The target is a bacterial DNA-deoxyinosine glycosylase.

Target sequence: MSNLKLAFPPIVNKNSRILILGTMPGEKSLKLQQYYGHAGNHFWKIIFTLFDQPFSKDYEIRKQLLLDNGIALWDVLKTCECKGSSDNNILNEEANDFQLFYNSYPEIKTVFFGSQKAEAFYSRYVLKSPNKSYYTLPSPSSANTWKTFEQKLADWKLIKHS

Starting nanobody, numbered sequentially along the chain: EVQLQESGGGLVQAGGSLRLSCAASGRITRDLIMGWFRQAPGKEREFVAEINWSGNSKYYADSVKGRFTISRDNAKNTVYLQMNSLKPEDTAVYYCAARDIFREGQDYWGQGTQVTVSS

Co-folded model of the target and the binder:
């Protein structure tokens, strides 16, 4: 039987100017109720390194670092069914309501997809606005074996210049 | 299943150019990201460049930015690496790679083609 998964609420405030989008939380993140909870995922190490802060596992510190730097964090999918425990088997997906979200947070002008998969799902369900800039970044996941941490970091520096 | 075959390697003088080709066959879908890696003697295989299906997402290693250009021709199921201003440190075996964006962790590799840049 496929398990129904629900994505998290966004990390966001009225000063957020960029949005980073994943696809859907993985199994470890769902258990922890924290974005990018799997220790092998490079996301938080990238963020702390880009903003010159000592690495922390404290989720409240993690969230505040994003917000202090004008970064919102969310996922493309609101719900889906996953066969087994693998995110490679997403079924019956429903996207989040991005029109409502952007109306609530109008300072967001730049969108970074944290993977090609996130961009693919977004483009399937959401009309891109000519008033926003969209970029796709290499996945920070350990499943992305094509790039080292340093190479992912080099590509992710784009979020500092937006 | 995806099969990849590289061609176009060879010996070239520093400052010269080569164009590598990678022909893909088998289950080719629009979800396939294609790329190039290289491995010099005694070193780990390293990322060079990647391109998504539409060609609107391209990434390069810092060491090759501005000199190498990746492109693809989806009608021919072929990915290219145009290598200009070649340096002796570009000498390596170049591997074509592919990955389905919905099947993370499942990669396909070619057999490699030698590029040798003499000074």
């Amino acid at each position: 039987m496929s398990n129904l998964k629900l994505a998290f609420p966004p990390i966001v405030n009225k000063n957020s100017r960029i949005l980073i989008l994943g696809t859907m939380p993985g199994e470890k993140s769902l258990k922890l109720q924290q974005y990018y909870g799997h220790a092998g995922n490079h996301f938080w190490k990238i963020i702390f390194t880009l903003f010159d802060q000592p690495f922390s596992k404290d989720y409240e510190i993690r969230k505040q670092l994003l917000l202090d730097n004008g970064i919102a964090l969310w996922d493309v999918l609101k719900t889906c069914e996953c066969k087994g425990s693998s995110d490679n088997n997403i079924l019956n997906e429903e996207a989040n309501d991005f029109q409502l979200f952007y109306n609530s947070y109008p300072e967001i002008k730049t969108v970074f997809f944290g993977s090609q998969k996130a961009e693919a799902f977004y483009s399937r369900y959401v009309l891109k606005s000519p008033n926003k800039s969209y970029y796709t970044l290499p996945s920070p996941s350990s499943a992305n074996t094509w790039k080292t941490f340093e190479q992912k970091l080099a590509d992710w520096k784009l979020i500092k210049h937006s | 299943e995806v099969q990849l075959q590289e061609s176009g390697g060879g010996l070239v003088q520093a400052g010269g150019s080569l164009r590598l080709s990678c022909a893909a066959s088998g289950r080719i879908t629009r979800d396939l990201i294609m790329g190039w890696f290289r491995q010099a003697p005694g070193k780990e295989r390293e990322f060079v460049a990647e391109i998504n299906w539409s060609g609107n997402s391209k990434y390069y290693a810092d060491s090759v930015k501005g000199r190498f250009t990746i492109s693809r021709d989806n009608a021919k199921n072929t990915v290219y690496l145009q290598m200009n201003s070649l340096k002796p440190e570009d000498t390596a075996v170049y591997y074509c790679a592919a990955r389905d964006i919905f099947r993370e962790g499942q990669d396909y590799w070619g057999q490699g083609t030698q590029v040798t840049v003499s000074s």

All structures and binding outcomes described here are computed predictions, and none has been measured in an assay.

## Mutant 1: G105R

Binder Gly105, in CDR3, has no steady contact with the target. Relative to the starting design, G105R is predicted to bind about the same, so the start remains the incumbent, the best design so far. Arg105 rests against target Ala143, and binder Asn52 gains a hydrogen bond to target Gln116. The loss of binder Glu104's backbone bond to target Asn88 may offset these gains.

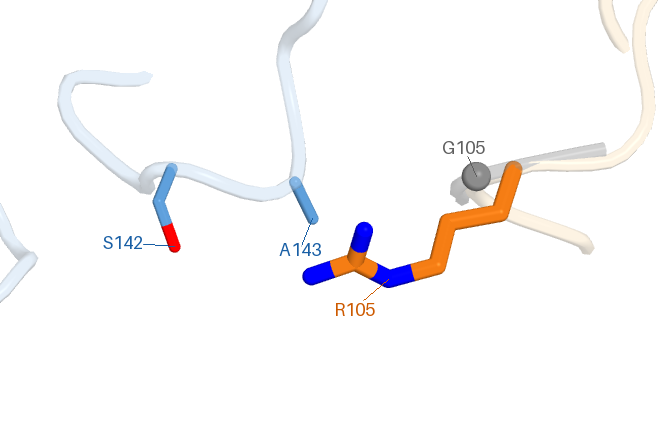
G105R beside target Ser142 and Ala143, with the old side chain gray, the new one orange and target residues blue. Dashes in these pictures mark polar contacts in a single prediction; only those that persist from model to model count as bonds in the text.

## Mutant 2: S57N

In CDR2, Ser57 hydrogen-bonds to target Gln116. According to the prediction, S57N makes the binder better at holding the target, and the edit is carried forward. Asn57 bonds instead to target Glu119 and lies against Thr136, suggesting that the longer amide reaches partners that serine cannot.

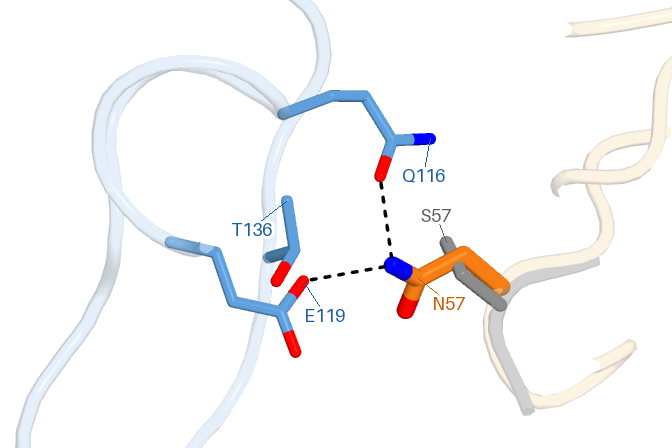
S57N with target Gln116, Glu119 and Thr136.

## Mutant 3: N56F and R99Q

Asn56 in CDR2 grazes target Glu119, while Arg99 in CDR3 hydrogen-bonds to target Asn144 and packs against Trp146. When N56F and R99Q are made together, predicted binding goes down, and neither is kept. Gln99 retains the tryptophan contact but loses the hydrogen bond, Phe56 finds no steady partner, and binder Asn57 slips off target Thr136. Either edit could be responsible.

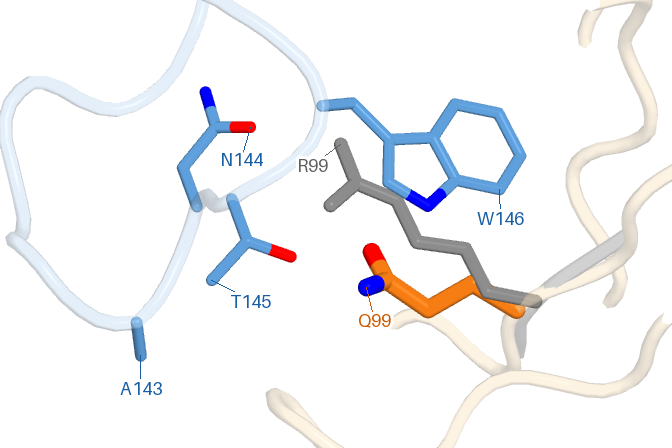
R99Q with target Ala143, Asn144, Thr145 and Trp146.

## Mutant 4: R99K and D107S

Both edits lie in CDR3, where Arg99 contacts target Asn144 and Trp146, and Asp107 both hydrogen-bonds to and packs against that tryptophan. With R99K and D107S, the modelled complex seems more tightly bound, and this mutant becomes the incumbent. Lys99 preserves the arginine's contacts and Ser107 keeps only the hydrogen bond, while binder Glu104 loses its backbone bond to target Asn88. These contacts do not explain the gain. A neutral serine may cost less to bury than aspartate, but the two edits cannot be separated.

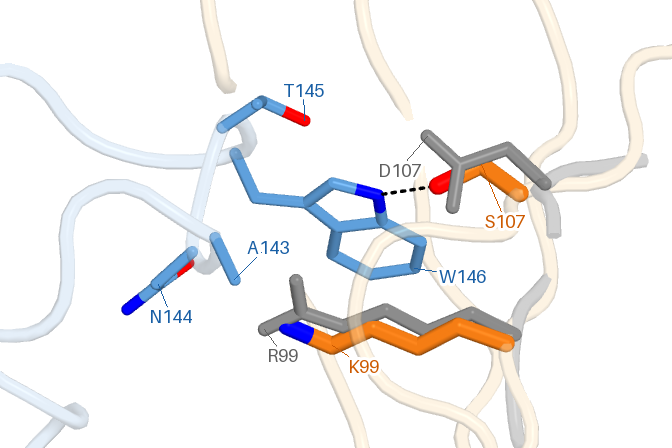
R99K and D107S with target Ala143 through Trp146.

## Mutant 5: S107L

Ser107 in CDR3 offers its hydroxyl as a hydrogen-bond partner for target Trp146. If S107L is introduced, binding is expected to weaken sharply, so serine stays. Leucine packs against the ring but cannot bond to it, and binder Lys99 loses its bond to target Asn144. These losses apparently outweigh the restored backbone bond from binder Glu104 to target Asn88.

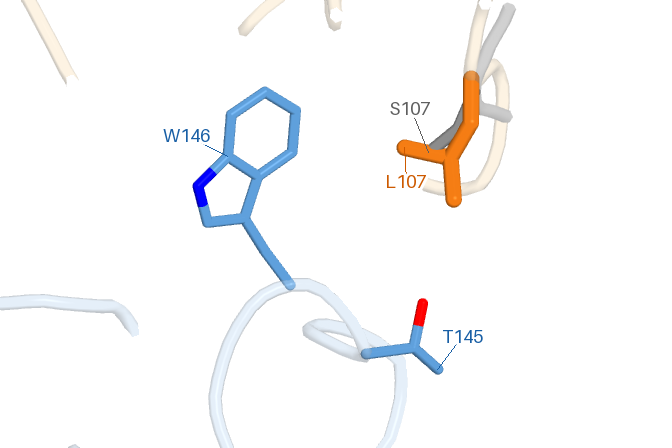
S107L with target Thr145 and Trp146.

## Mutant 6: M34F

Met34 in CDR1 only brushes target Trp146. M34F leaves predicted binding essentially unchanged and is not adopted. Phenylalanine makes equally slight contact, probably because this side chain typically points into the nanobody's core.

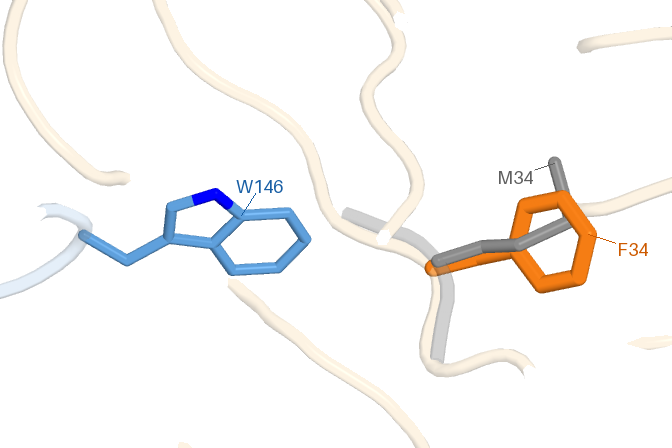
M34F with target Trp146.

## Mutant 7: A98P and I101R

Within CDR3, Ala98 sits at the edge of target Trp146, and Ile101 packs against target Gln116. Relative to the incumbent, the mutant with A98P and I101R is predicted to bind far worse and is discarded. It has no reliable modelled placement, so its contacts are unknown. Proline could distort the base of the loop, or arginine could fit poorly where a compact nonpolar group sat.

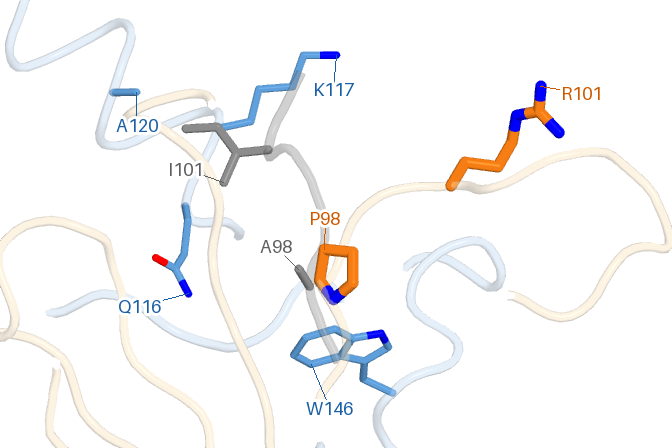
A98P and I101R laid onto the incumbent's pose, with target Gln116, Lys117, Ala120 and Trp146.

## Mutant 8: S107Y

This edit returns to CDR3 Ser107 and its hydrogen bond to target Trp146. According to the prediction, S107Y makes the binder much worse at holding the target, and the incumbent stands. Tyr107 bonds to the backbone of target Ala143 and Thr145 and packs against Thr145 and Trp146. As with leucine, binder Glu104 regains target Asn88 while binder Lys99 loses target Asn144. Bulk at position 107 therefore seems to disrupt the lysine's bond, at a cost the added contacts do not repay.

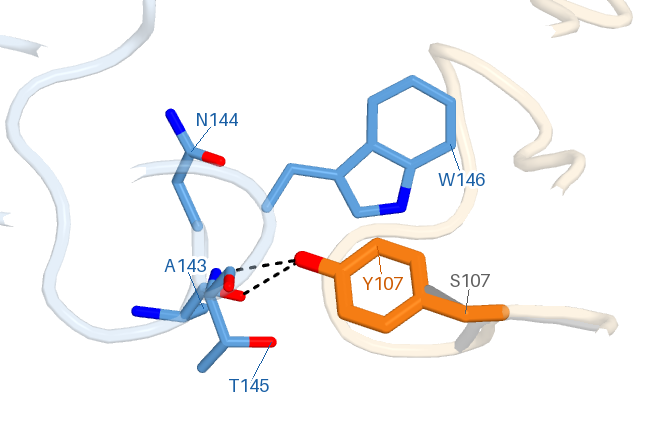
S107Y with target Ala143 through Trp146.

## Mutant 9: E50I

Glu50 in CDR2 hydrogen-bonds to target Gln116 and lies against Trp146. When E50I is made, predicted binding falls steeply, and glutamate is retained. No dependable bound arrangement emerges. Since isoleucine can pack but offers no side-chain hydrogen bond, the carboxylate is probably important here.

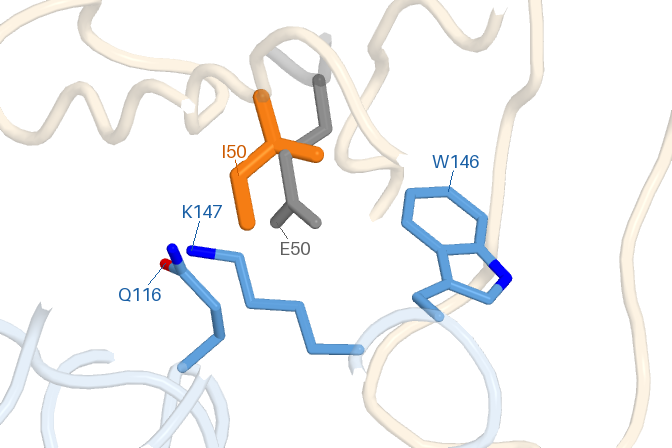
E50I with target Gln116, Trp146 and Lys147.

## Mutant 10: N52H and G105V

Asn52 in CDR2 and Gly105 in CDR3 make glancing contact with target Gln116 and Ala143, respectively. With N52H and G105V, the modelled complex seems far more loosely bound, and both are dropped. Yet His52 packs against and hydrogen-bonds to Gln116, and Val105 meets Ala143, so the contacts leave the result unexplained. Crowding by histidine or loop strain from the branched valine is possible.

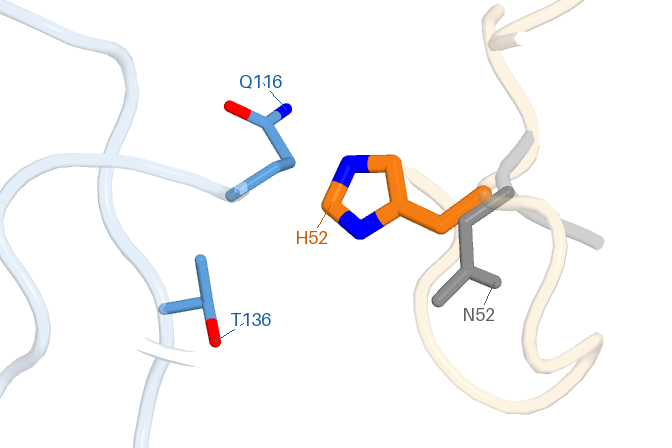
N52H with target Gln116 and Thr136.

## Mutant 11: F102Y

Phe102 in CDR3 rests on target Lys117 and Phe121. If F102Y is introduced, binding is expected to stay about the same, and the incumbent is unchanged. Tyrosine keeps both contacts and adds a hydrogen bond to target Arg124, which may do little more than replace bonds to water.

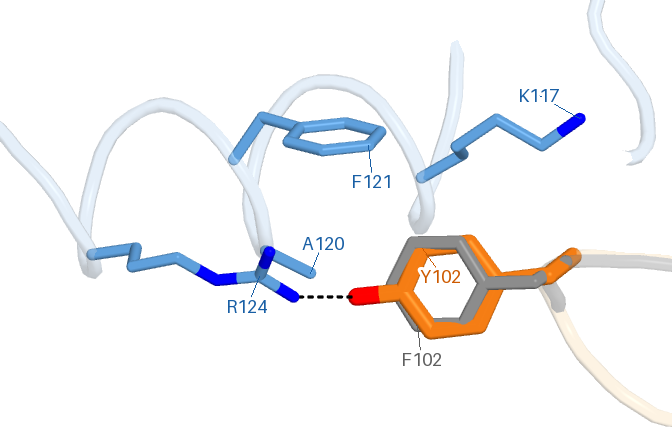
F102Y with target Lys117, Ala120, Phe121 and Arg124.

## Mutant 12: I33L and G105I

Ile33 in CDR1 packs against target Gln116 and Trp146, while CDR3 Gly105 skims target Ala143. Together, I33L and G105I weaken predicted binding and are not kept. Leu33 has the same partners, and Ile105 leans on Ala143. Target Gln116 trades its hydrogen bond with binder Glu50 for one with binder Asn57. That exchange may be unfavorable, though it cannot be assigned to either edit.

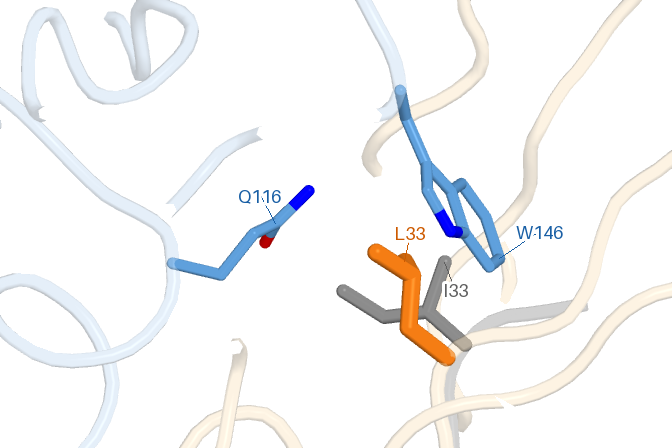
I33L with target Gln116 and Trp146.

## Mutant 13: N56S and Q106F

Asn56 in CDR2 lightly touches target Glu119, and Gln106 in CDR3 has no consistent target partner. Relative to the incumbent, the mutant with N56S and Q106F is predicted to bind far worse and is set aside. Its position on the target is uncertain, and the sparse original contacts do not account for so large a loss.

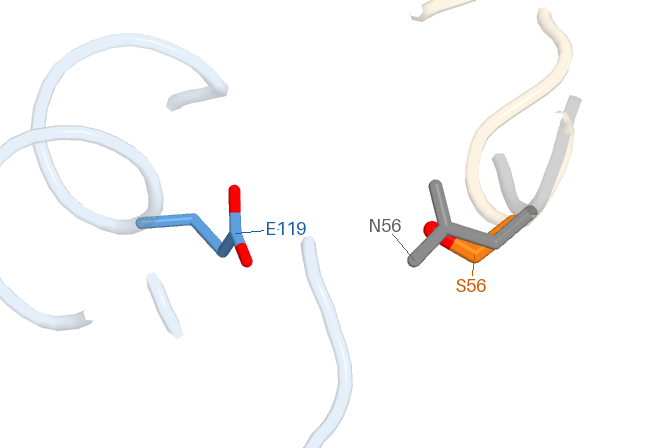
N56S with target Glu119.

## Mutant 14: I101Y and F102Y

In CDR3, Ile101 contacts target Gln116, and Phe102 contacts target Lys117 and Phe121. According to the prediction, I101Y with F102Y makes the binder much worse at holding the target, so the pair is rejected. The mutant cannot be placed with confidence. Because F102Y alone is roughly neutral, the bulky ring at position 101 is the likelier cause, by itself or in combination.

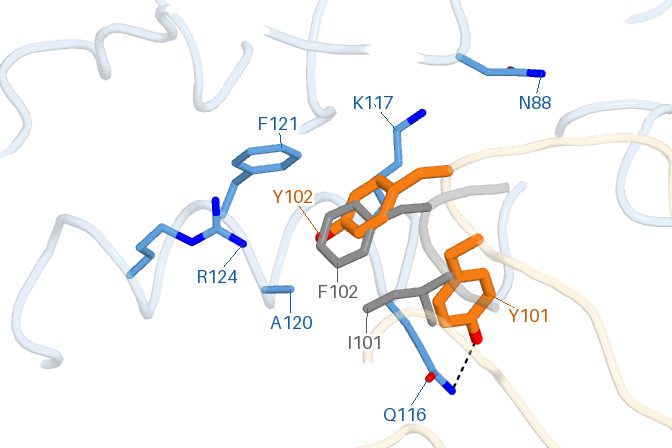
I101Y and F102Y with target Gln116, Lys117, Phe121 and Arg124.

## Mutant 15: Y59F and G105R

Tyr59 in CDR2 hydrogen-bonds to the backbone of target Thr136, and CDR3 Gly105 just reaches target Ala143. When Y59F and G105R are made, predicted binding goes up, giving a new incumbent. Phe59 packs against target Thr136, Leu137, Pro138 and Lys147, while Arg105 bonds to target Ser142 and rests on Ala143. Binder Asn56 and Asn57 gain hydrogen bonds to target Glu119 and Thr136, respectively. Losing the hydroxyl may free the ring to settle more closely. G105R alone is about neutral in the starting design, which hints at a role for Y59F, but the background differs and both may contribute.

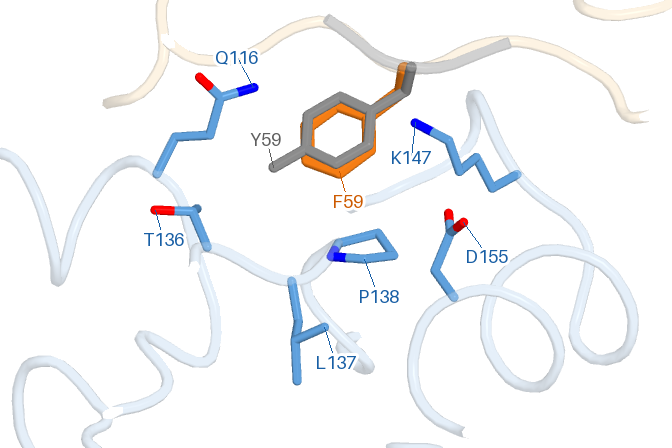
Y59F with target Thr136, Leu137, Pro138 and Lys147.

## Mutant 16: I33D and G35I

In CDR1, Ile33 lies against target Gln116 and Trp146, and Gly35 borders the same tryptophan. With I33D and G35I, the modelled complex seems far more loosely bound, and neither edit survives. There is no trustworthy bound structure to inspect. Aspartate may bury a charge at a nonpolar contact, and Ile35 may take space the tryptophan needs.

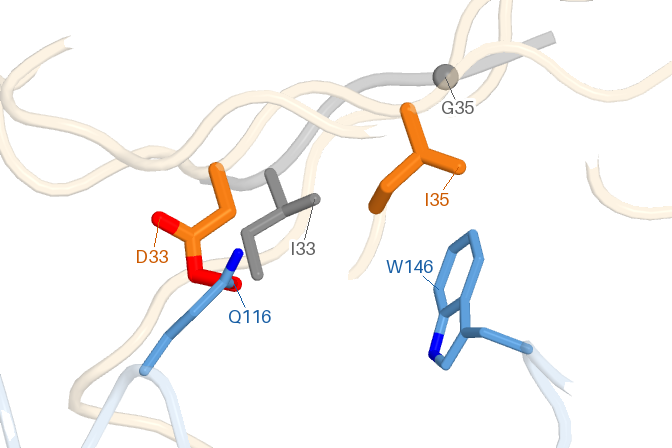
I33D and G35I with target Gln116 and Trp146.

## Mutant 17: E104F

Glu104 in CDR3 packs against target Ala143. If E104F is introduced, binding is expected to weaken greatly, so glutamate remains. Phe104 touches the same residue, and the contacts offer no explanation. The loop may need a flexible, well-hydrated side chain here.

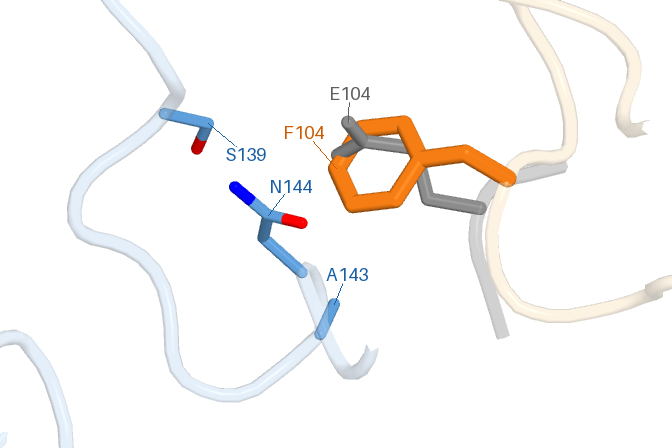
E104F with target Ser139, Ala143 and Asn144.

## What the predictions favor

The best design is mutant 15, which carries S57N, Y59F, R99K, G105R and D107S. It is predicted to bind far better than the start, with a confidently modelled interface.

Final sequence: EVQLQESGGGLVQAGGSLRLSCAASGRITRDLIMGWFRQAPGKEREFVAEINWSGNNKFYADSVKGRFTISRDNAKNTVYLQMNSLKPEDTAVYYCAAKDIFRERQSYWGQGTQVTVSS

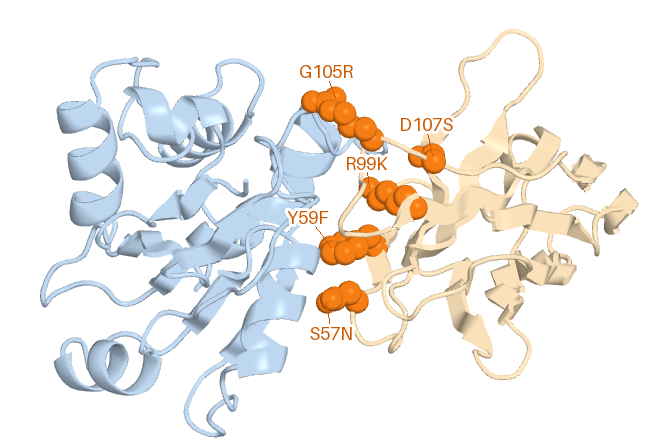
The final complex, with the target pale blue, the binder pale orange and side chains that differ from the start as orange spheres.

The predictions favor a binder that surrounds target Trp146, using Ile33, Glu50, Ala97, Lys99 and framework Phe37 for packing and a small polar Ser107 for a hydrogen bond. Position 99 suits a long, basic side chain that reaches target Asn144. Position 50 suits glutamate, which bonds to target Gln116 and forms a salt bridge with Lys147.

Around this center, the favored design sets nonpolar Phe47 against target Lys147, Phe59 against target Thr136 to Pro138, Ile101 against target Gln116, and an aromatic residue at 102 against target Lys117 and Phe121. Binder Asn56 and Asn57 supply amides for target Glu119, and binder Arg105 reaches target Ser142.

The predictions disfavor bulk at binder position 107 and the hydrophobic replacements tried at Glu50 and Glu104. Less certainly, since the edits come in pairs, they also disfavor large side chains at 101 and changes to Ile33. Added contacts alone are a poor guide, especially when they cost an existing hydrogen bond around target Trp146.